Biochemist: The target is the bacterial protein Regulation of enolase 1: MTQLVVPGLPDPLDASPGSTWQVDPADGRLRVTAAPLSDIFVDPGAGDGQVNSTTLLNAATLLTDAPEGDFQLSAHVEVEFAATFDAGVLLLWLDERYWAKLCFEYSPAGEAMVVSVVNREVADDANAFVVDRHDFWLRVSRIDNVFAFHASSDGETWVLVRVFGLERPGAALRIGFEAQSPMGDGCAVTFSQTRLRGVRLSDVRDGS

The starting minibinder is: MKEIKEFLRWYAENILGVKVEVIIFLKQGEEYLLYVHYKKPDDEKPPVFNKWAKDIKEILEKLKEEI

In silico complex, binder last:
Amino acid sequence: MTQLVVPGLPDPLDASPGSTWQVDPADGRLRVTAAPLSDIFVDPGAGDGQVNSTTLLNAATLLTDAPEGDFQLSAHVEVEFAATFDAGVLLLWLDERYWAKLCFEYSPAGEAMVVSVVNREVADDANAFVVDRHDFWLRVSRIDNVFAFHASSDGETWVLVRVFGLERPGAALRIGFEAQSPMGDGCAVTFSQTRLRGVRLSDVRDGS
Amino acid sequence: MKEIKEFLRWYAENILGVKVEVIIFLKQGEEYLLYVHYKKPDDEKPPVFNKWAKDIKEILEKLKEEI
């Protein structure tokens, strides 16, 4: 079992088997290379309770137990995009059937995008918007039993991406980071200015 | 929506005289969000315009007022 201490987070995080998460001691940046052909995804075309497509649960993850109560997890994410769907991700994880991703991701059109996925049995993907650079800020907030995803160009002013519920009785929420290269040979992902705070978002729409 | 976003970038750069680093233009329900990370010539820290509006006229009024 590999644990890693990440600046701005109070507890060590557990790295997924075979992953190569590291924190650069000189600048505190969290680095990983996504494995080839790796993802966390369930095809929404599977229908009611049937699995008729490949479920991929092999992306590199770095996760810790969520704090009690409300929180915000944020990071600057930089991705060396090489193939469609390469991404750096903030991950909410209850179990393999209930999770959510806030992604900075490469589109089929070769554009960096903010994308969200909420998985309750099957995935519900939503594109948010294109950005004109290969780094961006992502933030996850918990407000009681509701989650909000936001993104930002400067880490200070936030645009709402998605608001959703995610419940799995008996499951403990884990949170953290993920890196994926679903159609490629891997990609380098860097998370920086990582921060986990026990604070409550006061305005979902303007992100304050 | 793409054509309006391109016009708003053009307006900010050519009429208001700023460099646009990032522009996001979304419609949610009956309102629009314009998010512009921009740089004026002497800025040390480029600011972000982030405003909701009911129509494009209101967006342009807010852009002119704040940028």

Structural biologist: All the structures and changes in binding here come from prediction, not measurement.

Biochemist: What does I24T do, in the binder's first strand?

Structural biologist: The modelled interface deteriorates sharply. Ile24 rests against the target's Phe129, but with threonine there is no reliable bound arrangement. A smaller, more polar side chain probably covers that aromatic ring poorly. The starting design remains our baseline.

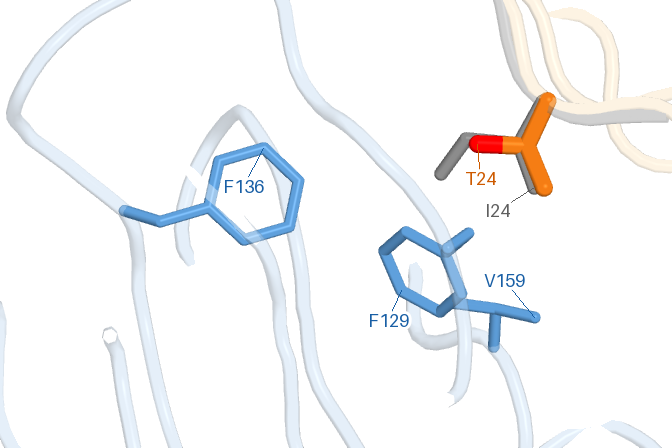
I24T laid onto the earlier pose, with the old side chain gray, the new one orange, and target residues Phe129, Phe136 and Val159 blue. Each close-up shows one of several predicted models, with close polar atoms joined by dashes; only those that persist from model to model count as bonds in the text.

Biochemist: And W52E, in the third strand?

Structural biologist: That design is predicted to bind far worse. The binder's Trp52 lies against the target's Arg205, and with glutamate the complex becomes uncertain. Although glutamate could in principle pair with arginine, charge seems a poor substitute for a broad ring here.

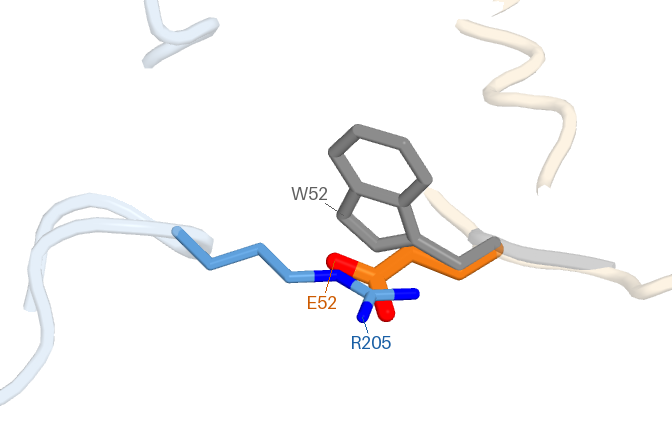
W52E laid onto the earlier pose, beside the target's Arg205.

Biochemist: How about Y35A, in the second strand?

Structural biologist: It is far inferior by the score. Tyr35 hydrogen-bonds to the target's Ser152 and Ser153 and to the backbone of Ser153 and Thr157, while nestling against Ser153, Thr157 and Val159. Alanine has neither ring nor hydroxyl, which likely explains why no convincing complex emerges.

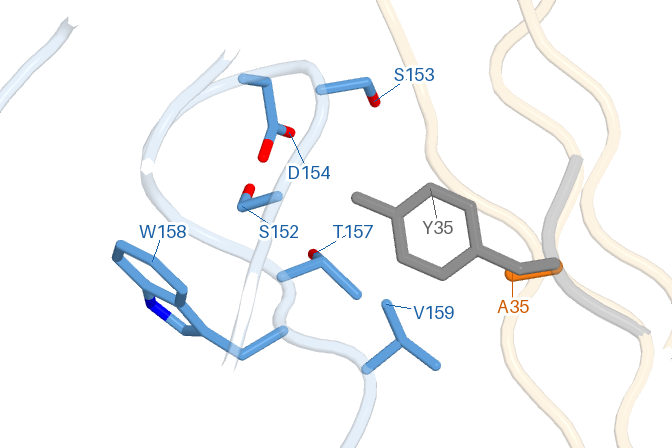
Y35A laid onto the earlier pose, with target residues including Ser152, Ser153, Thr157 and Val159.

Biochemist: What happens with L33W, on the same strand?

Structural biologist: It underperforms badly in silico. Leu33 sits against the target's Val159, whereas the tryptophan design cannot be placed with confidence. There may be too little room for so large a ring.

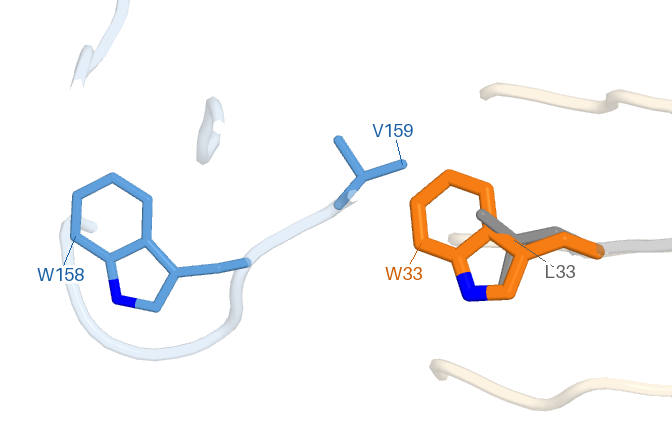
L33W laid onto the earlier pose, near the target's Trp158 and Val159.

Biochemist: And E31D, also in the second strand?

Structural biologist: Predicted binding is essentially unchanged. Both Glu31 and its replacement form a salt bridge with the target's Arg205, so the shorter acid apparently reaches well enough. The baseline keeps glutamate.

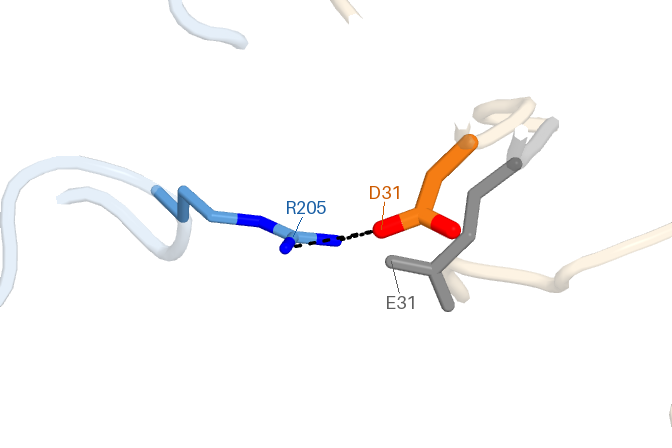
E31D beside the target's Arg205.

Biochemist: What about E21K, a charge reversal in the first strand?

Structural biologist: The design is inferior by the score. Glu21 only grazes the target's Asp132; lysine makes no lasting contact, and the binder sits differently. So faint an original contact does not readily explain the loss.

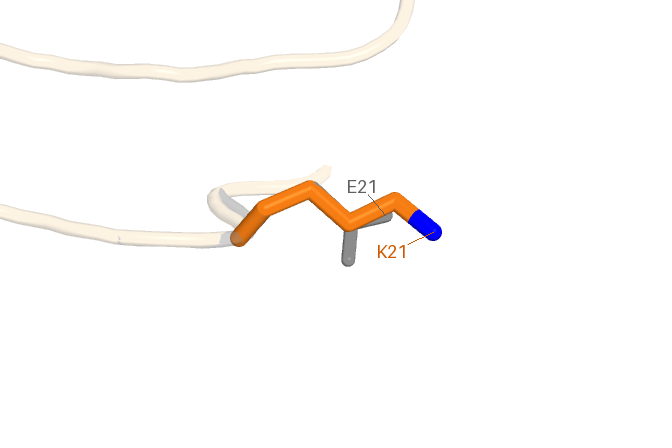
E21K, with the old binder laid onto the new pose and no target residue close enough to draw.

Biochemist: How does L26Q fare, further along that strand?

Structural biologist: The modelled interface improves greatly, and this design becomes the baseline. Like leucine, Gln26 leans on the target's Phe129, but it adds a hydrogen bond to the backbone of neighbouring Ala128. Glutamine seems to suit the spot because its stem can cover a ring while its amide reaches backbone.

Elsewhere, the binder's Tyr35 now meets the target's Trp158, and its Trp52 gains contact with the target's Leu160 and a hydrogen bond to the Arg205 backbone. The binder's Val22 loses touch with the target's Arg133. Some of the benefit may come from this wider settling.

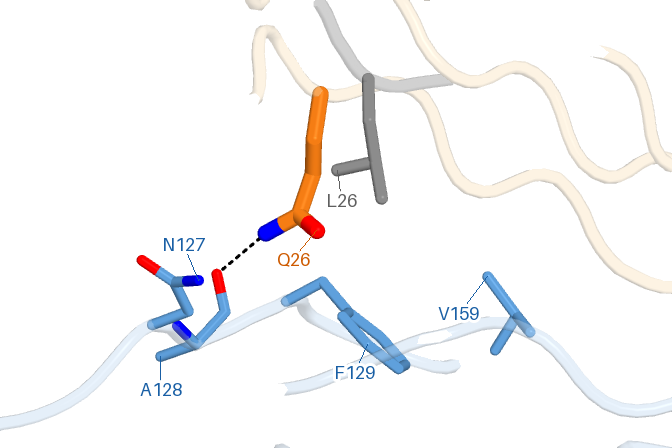
L26Q with target residues Asn127, Ala128, Phe129 and Val159.

Biochemist: With Gln26 in place, what does H37D do in the second strand?

Structural biologist: It is predicted to bind much worse. His37 hydrogen-bonds to the target's Ser153 and lies against both that serine and Asp154, whereas aspartate holds no stable contact. It may be too short, and the target's nearby acid may repel it.

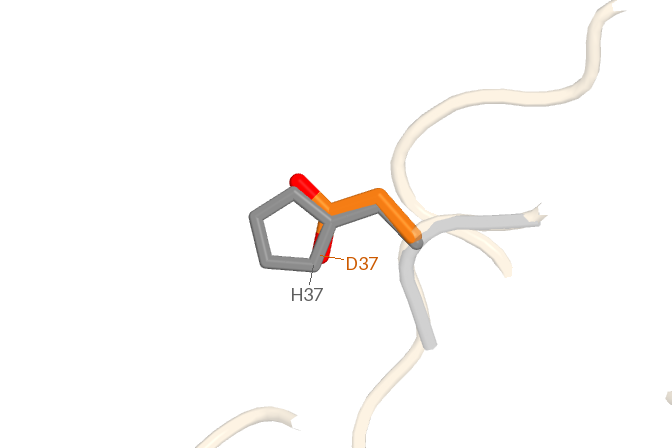
H37D, with the old binder laid onto the new pose and no target residue near enough to show.

Biochemist: And P47K, in a binder loop?

Structural biologist: This one underperforms in silico. Neither proline nor lysine keeps a contact with the target, yet the binder's placement changes. The contacts offer no explanation, though proline's rigidity might help shape the loop.

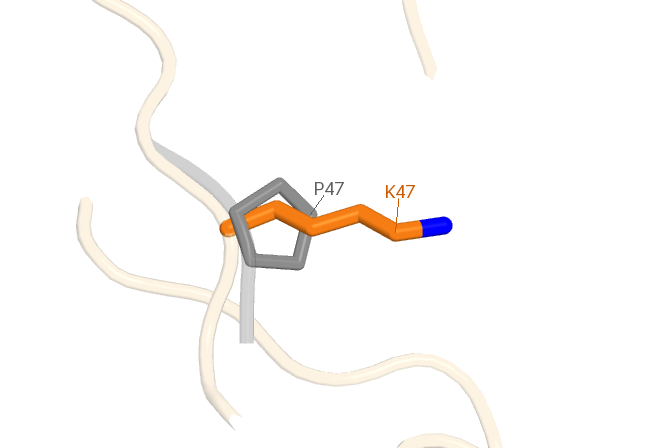
P47K, with the old binder laid onto the new pose and no target residue within drawing range.

Biochemist: Back in the second strand, what comes of L33N?

Structural biologist: It outperforms the baseline in silico and is carried forward with L26Q. Where leucine pressed on the target's Val159, Asn33 merely brushes it. Meanwhile the binder's Ile24 gains contact with that valine, and its Gln26 gains a hydrogen bond to the backbone of the target's Leu160. Taken with the tryptophan result, this suggests that less bulk at position 33 lets its neighbours approach the target.

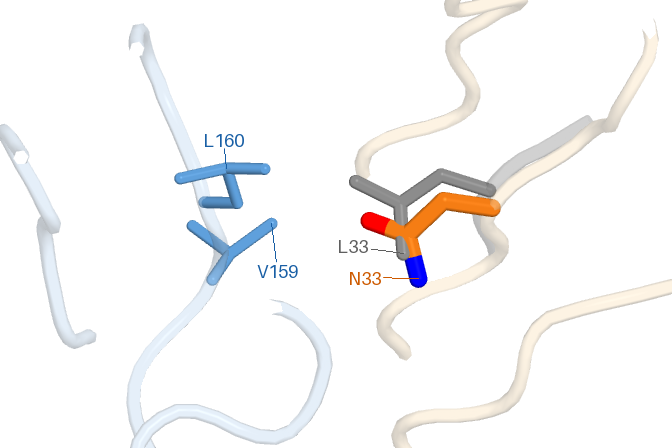
L33N beside the target's Val159 and Leu160.

Biochemist: What is the effect of W52Q, in the third strand?

Structural biologist: The modelled interface deteriorates markedly. Gln52 retains the hydrogen bond to the backbone of the target's Arg205, but loses tryptophan's close fit against Leu160 and Arg205. The binder's Ile24 also parts from the target's Val159. As with glutamate, the missing aromatic surface looks like the main cost.

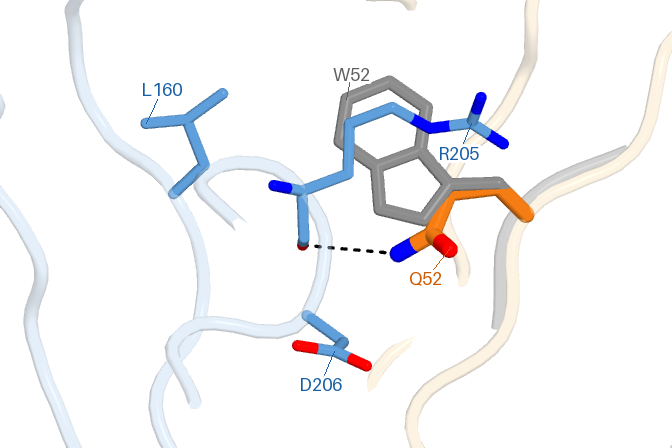
W52Q with target residues Leu160, Arg205 and Asp206.

Biochemist: And Q26Y, in the first strand?

Structural biologist: That swap is predicted to bind worse, so glutamine stays. Tyr26 touches the target's Phe129 and hydrogen-bonds to its Leu160 backbone, just as Gln26 does. The contacts therefore don't account for the difference; perhaps the rigid ring fits less comfortably.

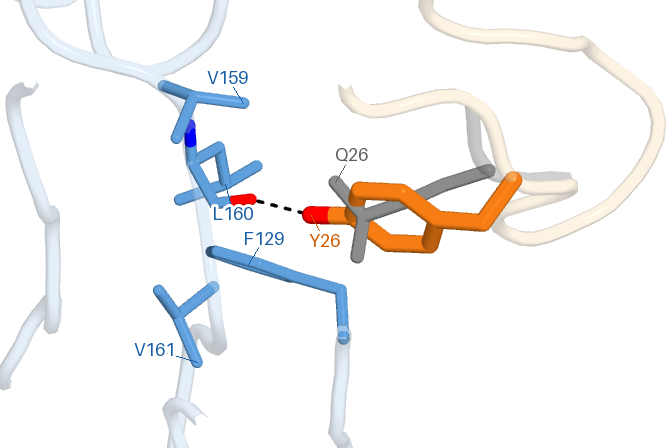
Q26Y among target residues Phe129, Val159, Leu160 and Val161.

Biochemist: What about K5M, in the first helix?

Structural biologist: It is about level with the baseline by the score and is not kept. Lys5 scarcely reaches the target's Val130, and methionine has no persistent contact, so this position probably contributes little.

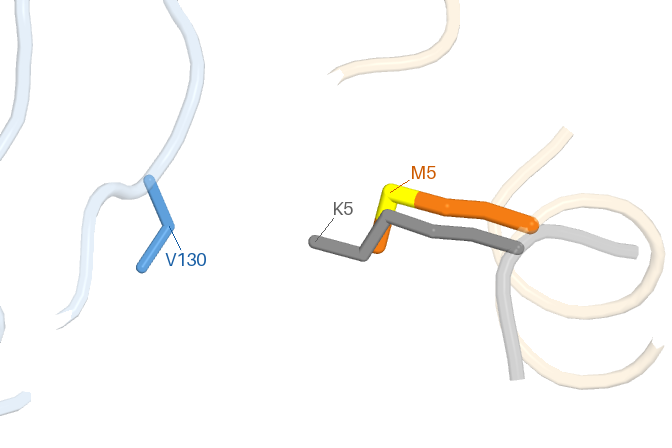
K5M near the target's Val130.

Biochemist: How does Y35V turn out, in the second strand?

Structural biologist: It underperforms by a wide margin in silico. In this baseline, Tyr35 hydrogen-bonds to the target's Ser153 and the backbone of Ser153 and Thr157, and fits against both residues, Trp158 and Val159. Valine yields no trustworthy complex. It generally suits strands, but presumably cannot replace tyrosine's reach or hydroxyl.

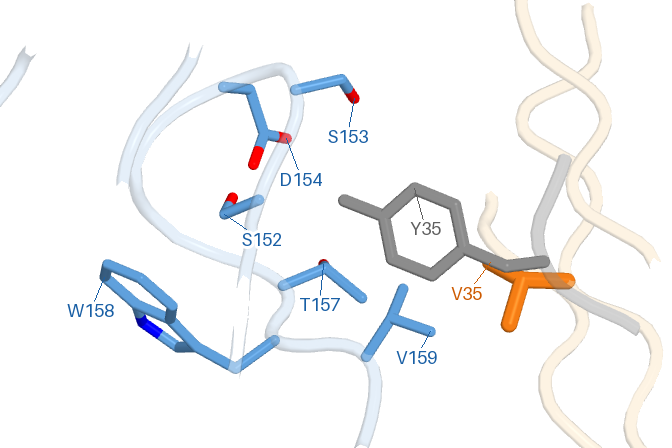
Y35V with target residues including Ser153, Thr157, Trp158 and Val159.

Biochemist: And V22E, in the first strand?

Structural biologist: By the score, it is greatly inferior. Val22 tucks against the target's Phe136 and Ser153, and with glutamate the binder finds no dependable placement. Burying a charge beside that phenylalanine is likely to be costly.

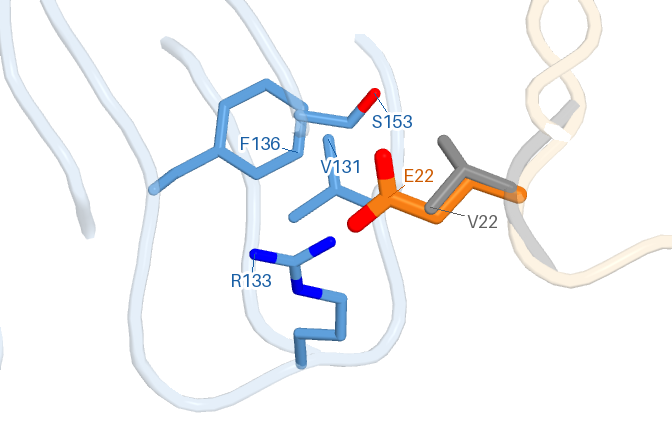
V22E laid onto the earlier pose, with the target's Val131, Arg133, Phe136 and Ser153.

Biochemist: What does V22N do at the same position?

Structural biologist: It too is predicted to bind far worse. Valine's contacts with the target's Phe136 and Ser153 again give way to an uncertain complex. Asparagine is neutral, so charge alone cannot explain both results; the site appears to prefer a nonpolar side chain, and valine may also steady the strand.

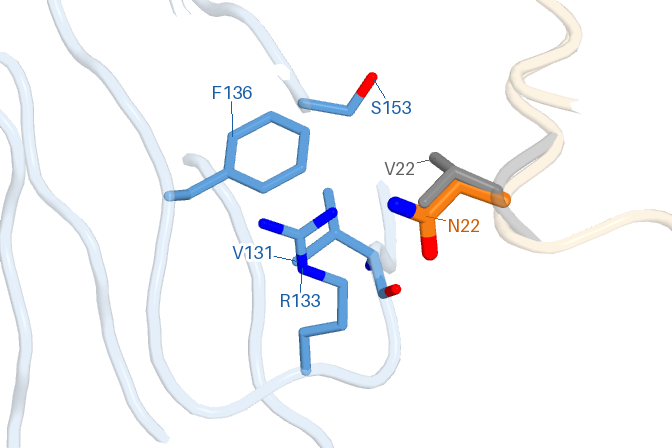
V22N laid onto the earlier pose, with the target's Val131, Arg133, Phe136 and Ser153.

Biochemist: What about Y35A on the present baseline?

Structural biologist: The modelled interface deteriorates severely, as it did on the starting design. Without tyrosine's hydrogen bonds to the target's Ser153 and Thr157, and its fit against Trp158 and Val159, no credible bound arrangement appears. The swaps at binder positions 26 and 33 evidently do not make it dispensable.

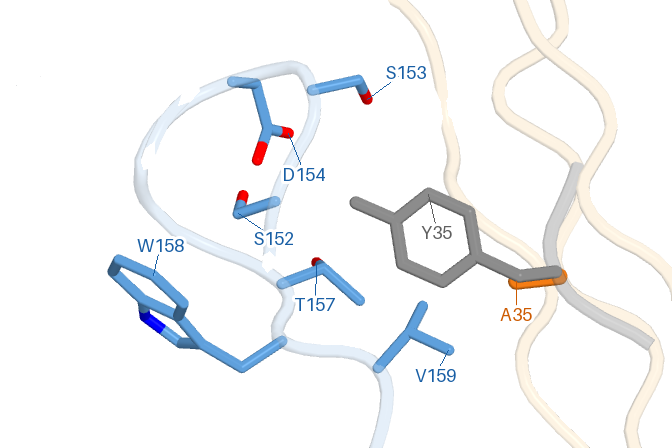
Y35A with target residues including Ser153, Thr157, Trp158 and Val159.

Biochemist: Which design is best overall?

Structural biologist: L26Q+L33N, which is predicted to bind far better than the start and has a confidently modelled interface. Its sequence is: MKEIKEFLRWYAENILGVKVEVIIFQKQGEEYNLYVHYKKPDDEKPPVFNKWAKDIKEILEKLKEEI

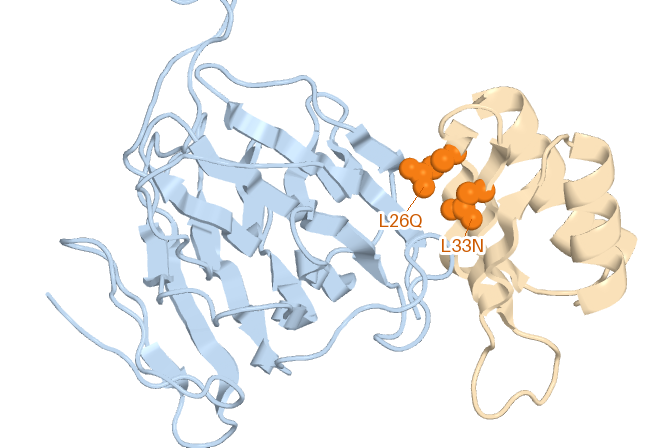
The whole final complex, with the target pale blue, the binder pale orange and the L26Q+L33N side chains as orange spheres.

Biochemist: So what does this target want from a binder?

Structural biologist: The predictions favor strands that present both nonpolar surface and hydrogen-bonding groups. Two binder aromatics stand out: Tyr35, against the target's Ser153 and Thr157 through Val159, and Trp52, against its Leu160 and Arg205. The binder's nonpolar Val22 and Ile24 cover the target's Phe136 and Phe129 respectively, and its His37 hydrogen-bonds to the target's Ser153.

They also favor glutamine at binder position 26, touching the target's Phe129 while bonding to backbone, and a compact asparagine at 33. Either acid at 31 pairs with the target's Arg205. In the final model, the binder's Gln28 and Asn50 add hydrogen bonds to target backbone, its Val48 touches the target's Thr157, and its Lys45 pairs with the target's Glu156, though no swap tests these.

The predictions argue against polar replacements at binder positions 22 and 24, losing the rings at 35 and 52, large aromatics at 26 and 33, and aspartate at 37. Lysine at 21 or 47 is also disfavored, even though those positions make little or no contact with the target.